# Side-chain choices in a nanobody against an iron-molybdenum cofactor biosynthesis protein

Our target was a bacterial iron-molybdenum cofactor biosynthesis protein.

Here is the target sequence: MKIAIASNDGQTIAGHFGRTRGFVFYEVENGKIVHKEYRTNDFTGHARGMSGQSHDMDRHGPILFALSGCQAVISQGMGRRIYDDLQSAGIEAFIVRETDTDKAVELYIKQELQDNPDEGCEH

And here is the starting nanobody, numbered sequentially along its chain: QWQLVESGGGLVQAGGSLRLSCTASGFTFPLSAMGWYRQTAGNEREWVAFIFLGGLTLYADSVKGRFTISRDNAKNTVYLQMNSLKPEDTAVYYCAAGDYEEPGIVHWGQGTPVTVSS

All the structures and binding effects that follow were computed rather than measured, and they may be mistaken.

## Mutant 1: G54N

Predicted affinity for the G54N variant stayed about the same. Gly54, in the binder's CDR2, had no steady contact with the target. Asparagine hydrogen-bonded to the backbone of target Ser88 and Ala89 and rested against Ala89. Meanwhile, binder Glu101 lost its backbone hydrogen bond to target Lys2, so gain and loss may have cancelled. The starting design remained the best so far.

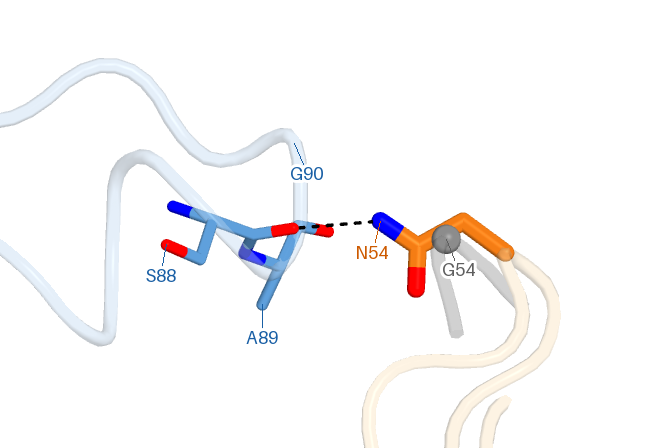
G54N is shown with the old residue in gray, the new one in orange, and target Ser88, Ala89 and Gly90 in blue. Here and below, any dashes link polar atoms that lie close in one sampled model; the text counts only contacts that most of the models share.

## Mutant 2: G35K

Under G35K, predicted affinity for the target fell sharply. Gly35, in the binder's CDR1, only grazed target Phe65, and with lysine there the complex could not be modelled with confidence. We therefore have no new contacts to inspect, but a long, charged side chain plausibly found no room beside that aromatic ring. Glycine stayed.

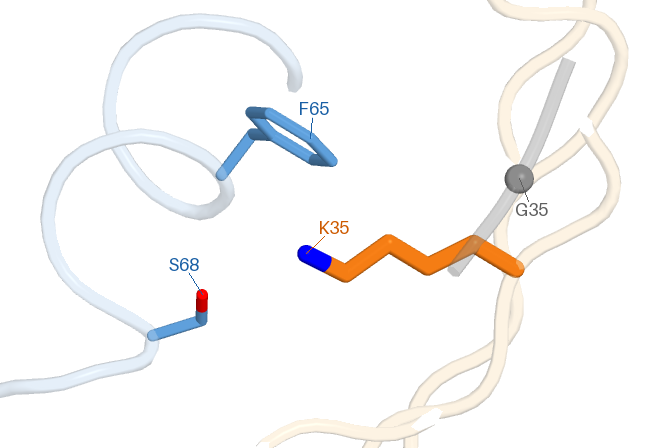
G35K is shown beside target Phe65 and Ser68.

## Mutant 3: G98I

With G98I, modelled binding improved. Gly98, in the binder's CDR3, had only brushed target Phe65 and Ser68, whereas isoleucine packed against Phe65 and Ala66 on the target helix. Covering that nonpolar patch probably outweighed the loss of the backbone hydrogen bond from binder Glu101 to target Lys2. This became the best design so far.

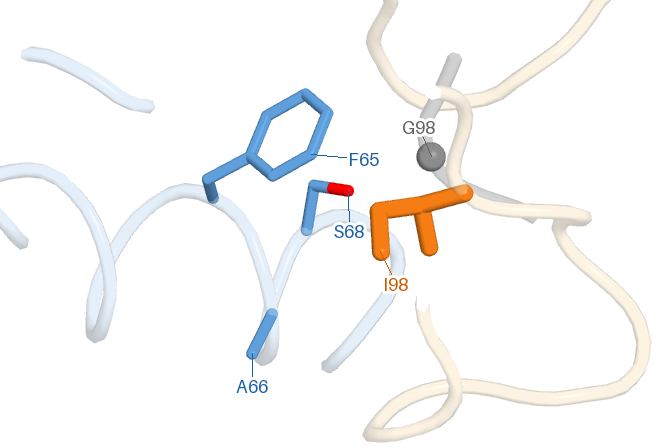
G98I appears with target Phe65, Ala66 and Ser68.

## Mutant 4: G54N

What G54N produced, now on the design carrying Ile98, was tighter predicted binding. Where glycine had made no lasting contact, the asparagine amide hydrogen-bonded to the backbone of target Ser88.

You will remember that this mutation made little difference earlier. One possible reason is that the backbone bond from binder Glu101 was already gone, so it could not be lost again, though the contacts do not settle the question. Asn54 joined Ile98 in the best design so far.

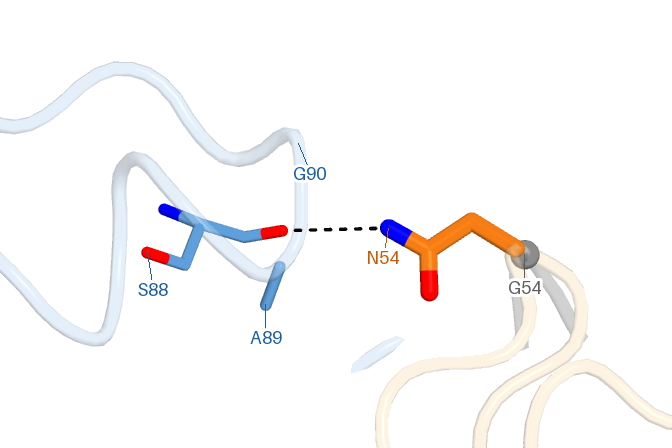
G54N is drawn next to target Ser88, Ala89 and Gly90.

## Mutant 5: M34L

In the M34L variant, interaction with the target was predicted to be essentially unaffected. Methionine and leucine at this CDR1 position both made only glancing contact with target Phe65. Elsewhere, binder Leu58 gained packing against target Met57, and binder Asp61 gained packing and a backbone hydrogen bond with target Asp58. Those additions brought no clear benefit, and Met34 was retained.

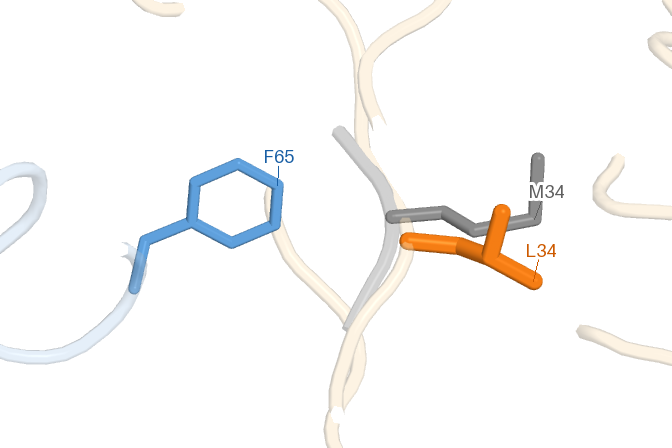
M34L is shown with target Phe65.

## Mutant 6: I98A

Predicted affinity for the I98A variant went down. Alanine still touched target Phe65 but no longer reached Ala66. Binder Tyr37, Leu58 and Ile105 also lost their packing against target Phe65, Leu64 and Arg39, respectively.

Some contacts appeared, including binder Val106 against target Ala66 and the Glu101 backbone bond to target Lys2, but they did not make up the difference. A methyl group seemed too small for this space, and Ile98 stayed.

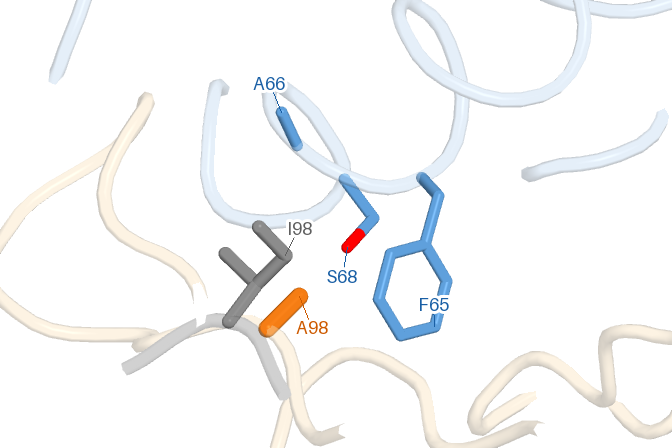
I98A appears alongside target Phe65, Ala66 and Ser68.

## Mutant 7: S32T

Under S32T, computed affinity held roughly steady. Ser32, in the binder's CDR1, already touched and hydrogen-bonded to target Ser68. Threonine kept both interactions, adding a bond to the Ser68 backbone and contact with target Gly69, while binder Tyr100 settled against target Lys2. Perhaps the hydroxyl common to both side chains was already doing the useful work. Serine was kept.

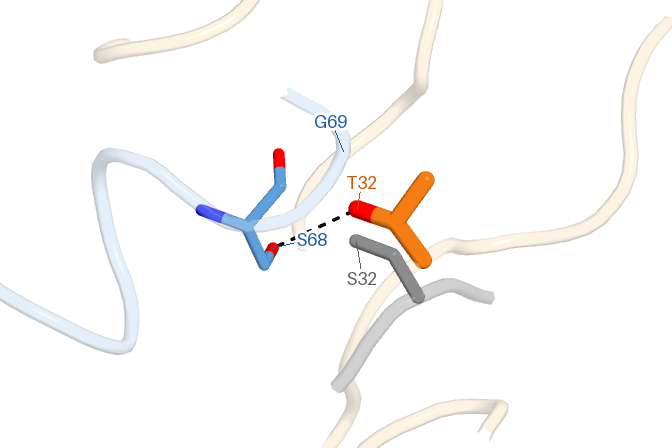
S32T is drawn with target Ser68 and Gly69.

## Mutant 8: A33T

With A33T, predicted binding suffered badly. Ala33, in the binder's CDR1, lay against target Phe65. Threonine kept that contact and added packing and a hydrogen bond to target Ser68, while binder Leu58 came away from target Leu64.

Notice that an extra hydrogen bond was no guarantee of improvement. The contacts alone hardly explain so large a drop, although a branched side chain may have crowded a snug site. Alanine stayed.

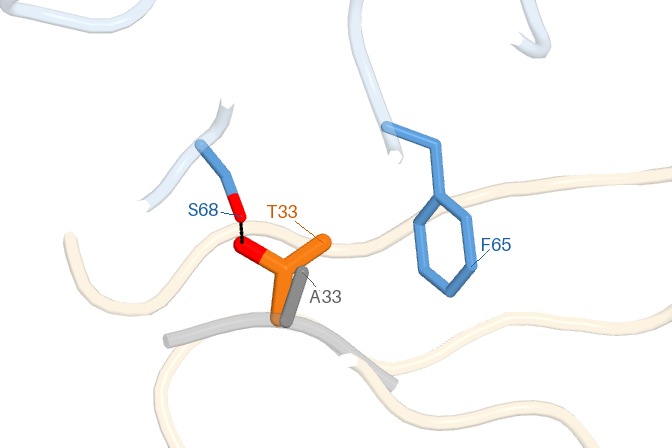
A33T is shown next to target Phe65 and Ser68.

## Mutant 9: F50W

What F50W produced was much weaker modelled binding. Phe50, in the binder's CDR2, covered Gly61, Pro62 and Phe65 along the target helix. Tryptophan met the same residues, but binder Tyr37 lost its contact with Phe65. The larger ring thus found no new partners and may have disturbed the fit of its neighbours. The mutation was dropped.

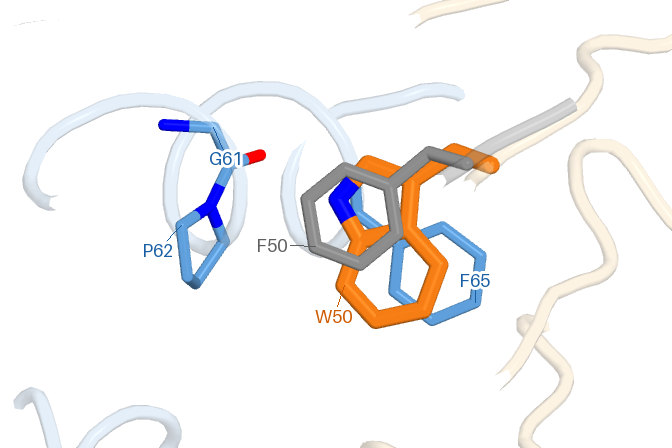
F50W appears with target Gly61, Pro62 and Phe65.

## Mutant 10: L56F

In the L56F variant, interaction with the target was predicted to be favoured. Leu56, in the binder's CDR2, had packed only against target Ala89. Phenylalanine extended across Asp85, Ser88 and Ala89, so here a larger side chain did find new partners, probably by laying its flat ring along the helix surface. Phe56 joined Asn54 and Ile98 in the best design so far.

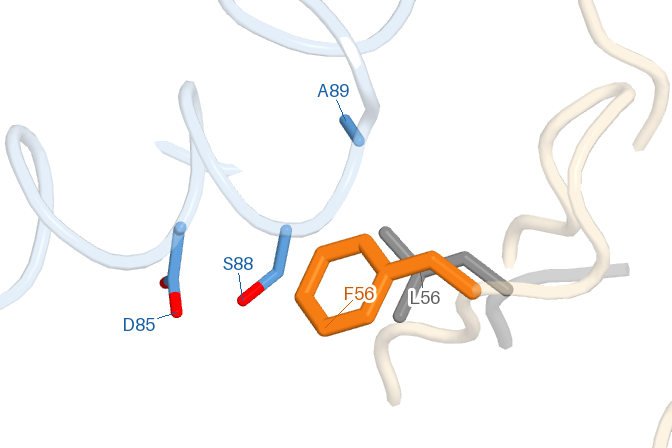
L56F is shown beside target Asp85, Ser88 and Ala89.

## Mutant 11: A96Y

Predicted affinity for the A96Y variant dropped steeply. Ala96, at the start of the binder's CDR3, touched target Phe65, and so did tyrosine. But binder Tyr37 lost its packing with Phe65, and binder Glu44 with target His46.

Binder Glu101 regained its backbone bond to target Lys2, and binder Asp61 no longer sat near the like charge of target Asp58, yet neither change compensated. Too much bulk around Phe65 is a likely reading. Alanine was retained.

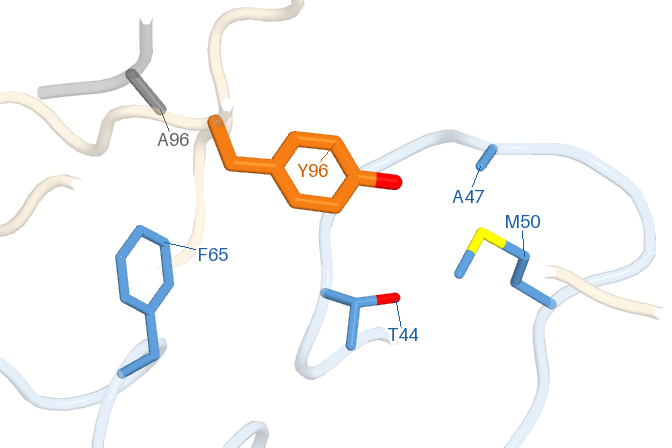
A96Y is drawn with target Thr44, Ala47, Met50 and Phe65.

## Mutant 12: G35N

Under G35N, expected affinity for the target went far down. Glycine had made only marginal contact with target Phe65, and asparagine left the nanobody without a reliable placement. Asparagine is neutral and shorter than lysine, so charge alone cannot explain both results at this position. There may be little room for any side chain, though both replacements were also polar. Gly35 stayed.

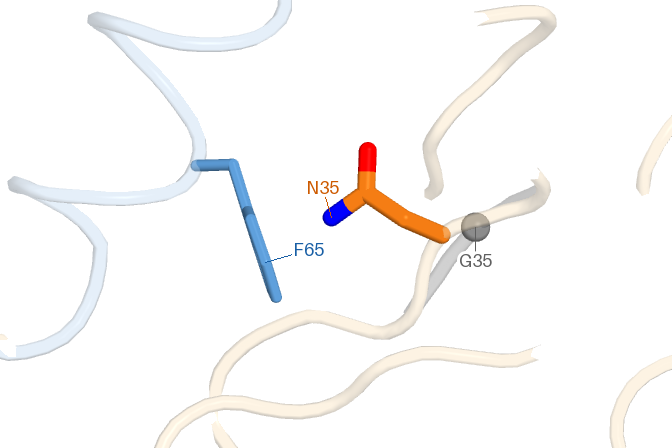
G35N is shown near target Phe65.

## Mutant 13: P103W

With P103W, modelled binding suffered. Pro103, in the binder's CDR3, nestled among target Lys2, Phe25, Gly69 and Cys70 and made a backbone hydrogen bond to target Arg39. Tryptophan kept that bond and the Lys2 and Phe25 contacts, but exchanged Gly69 and Cys70 for target Tyr26, Glu27 and His35.

Binder Tyr100 gained a backbone bond to Lys2, while binder Trp47 lost packing against target Asp58. The indole may have been too large to sit where proline did, and it was not kept.

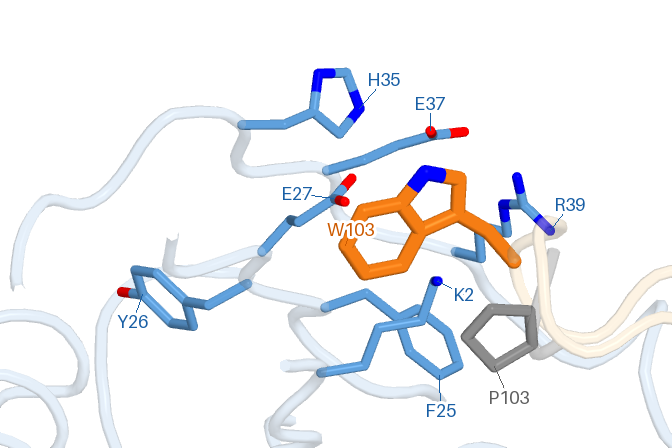
P103W appears among target Lys2, Phe25, Tyr26, Glu27, His35 and Arg39.

## Mutant 14: E101D

What E101D produced was essentially unaltered predicted binding. In the best design so far, Glu101 of the binder's CDR3 formed a salt bridge with target Lys2. The shorter aspartate scarcely reached that lysine, which suggests that the bridge was worth little, as is common when water competes for the charges. Glutamate remained.

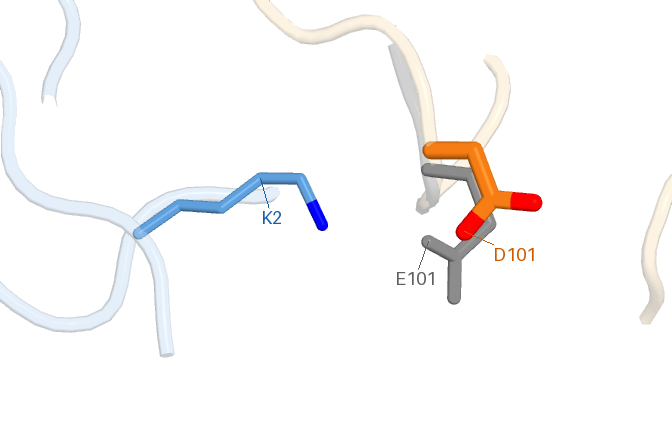
E101D is shown with target Lys2.

## Mutant 15: I98L

In the I98L variant, interaction with the target was predicted to be disfavoured. Leucine kept isoleucine's contacts with target Phe65 and Ala66 and added Ser68. However, binder Tyr37 came off Phe65, and binder Glu44 came off target His46. These two side chains are isomers, so we can infer that shape mattered here as well as size. Ile98 stayed.

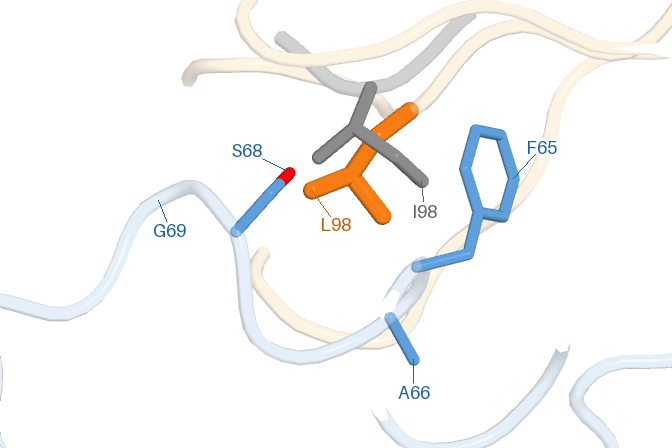
I98L is drawn beside target Phe65, Ala66, Ser68 and Gly69.

## Mutant 16: P103V

Predicted affinity for the P103V variant stayed about level. Valine preserved proline's contacts with target Lys2, Phe25 and Gly69 and the backbone bond to Arg39, trading Cys70 for Leu67. Among the shifts elsewhere, binder Tyr100 gained packing against Lys2 and Gly69, and binder Ser32 lost its hydrogen bond to target Ser68. A compact nonpolar residue seemed sufficient here, but proline was retained.

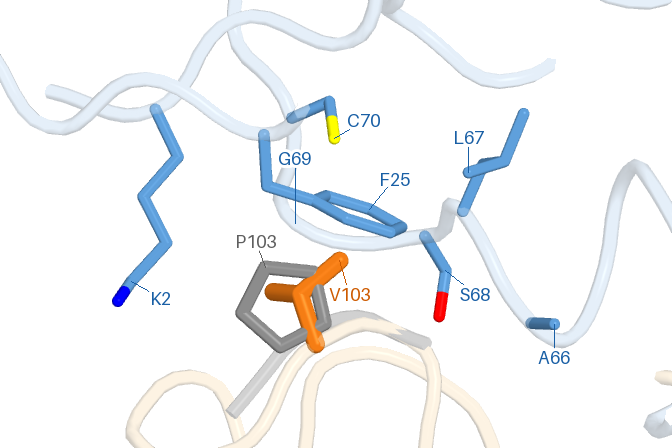
P103V appears with target Lys2, Phe25, Leu67, Gly69 and Cys70.

## Mutant 17: E101K

Under E101K, computed affinity held about steady. The salt bridge to target Lys2 gave way to a backbone hydrogen bond with the same residue. Even reversing the charge had little effect, which supports our reading that this ion pair contributed little. The mutation was not carried forward.

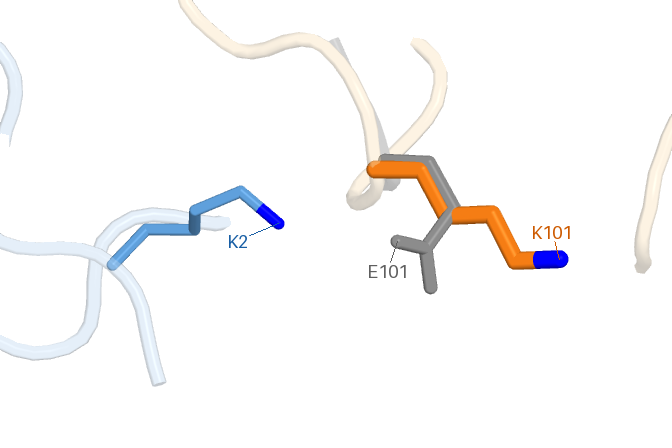
E101K is drawn next to target Lys2.

## The best design and what this target wants

The best design overall was mutant 10, which carried G54N/L56F/G98I and was predicted to bind far better than the start.

Here is its sequence: QWQLVESGGGLVQAGGSLRLSCTASGFTFPLSAMGWYRQTAGNEREWVAFIFLNGFTLYADSVKGRFTISRDNAKNTVYLQMNSLKPEDTAVYYCAAIDYEEPGIVHWGQGTPVTVSS

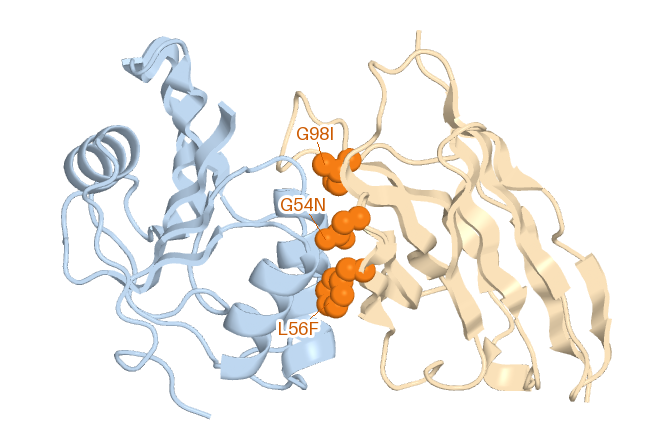
The final complex is shown with the target in pale blue, the binder in pale orange, and the G54N/L56F/G98I side chains as orange spheres.

So what should you take away? The final interface, modelled with confidence, centred on the target helix bearing Phe65. Binder Ala33, Tyr37, Phe50, Phe52, Ala96 and Ile98 surrounded that residue, while binder Trp47, Gly104 and Ser32 hydrogen-bonded to target Asp58, Ala66 and Ser68, respectively. At binder position 98, the predictions favoured isoleucine over glycine, alanine and leucine.

Against the target helix carrying Ser88 and Ala89, they favoured phenylalanine at binder position 56 and, with Ile98 present, a hydrogen-bonding asparagine at 54. Binder position 103 suited compact proline or valine better than tryptophan. Position 101 tolerated either charge, and 32 and 34 accepted conservative swaps.

Above all, the predictions argued against further bulk at binder Ala33, Gly35, Phe50 and Ala96, where every enlargement tried was very costly. They favoured a close, nonpolar fit around target Phe65, with the binder keeping phenylalanine at 50, isoleucine at 98, and small residues at 33, 35 and 96.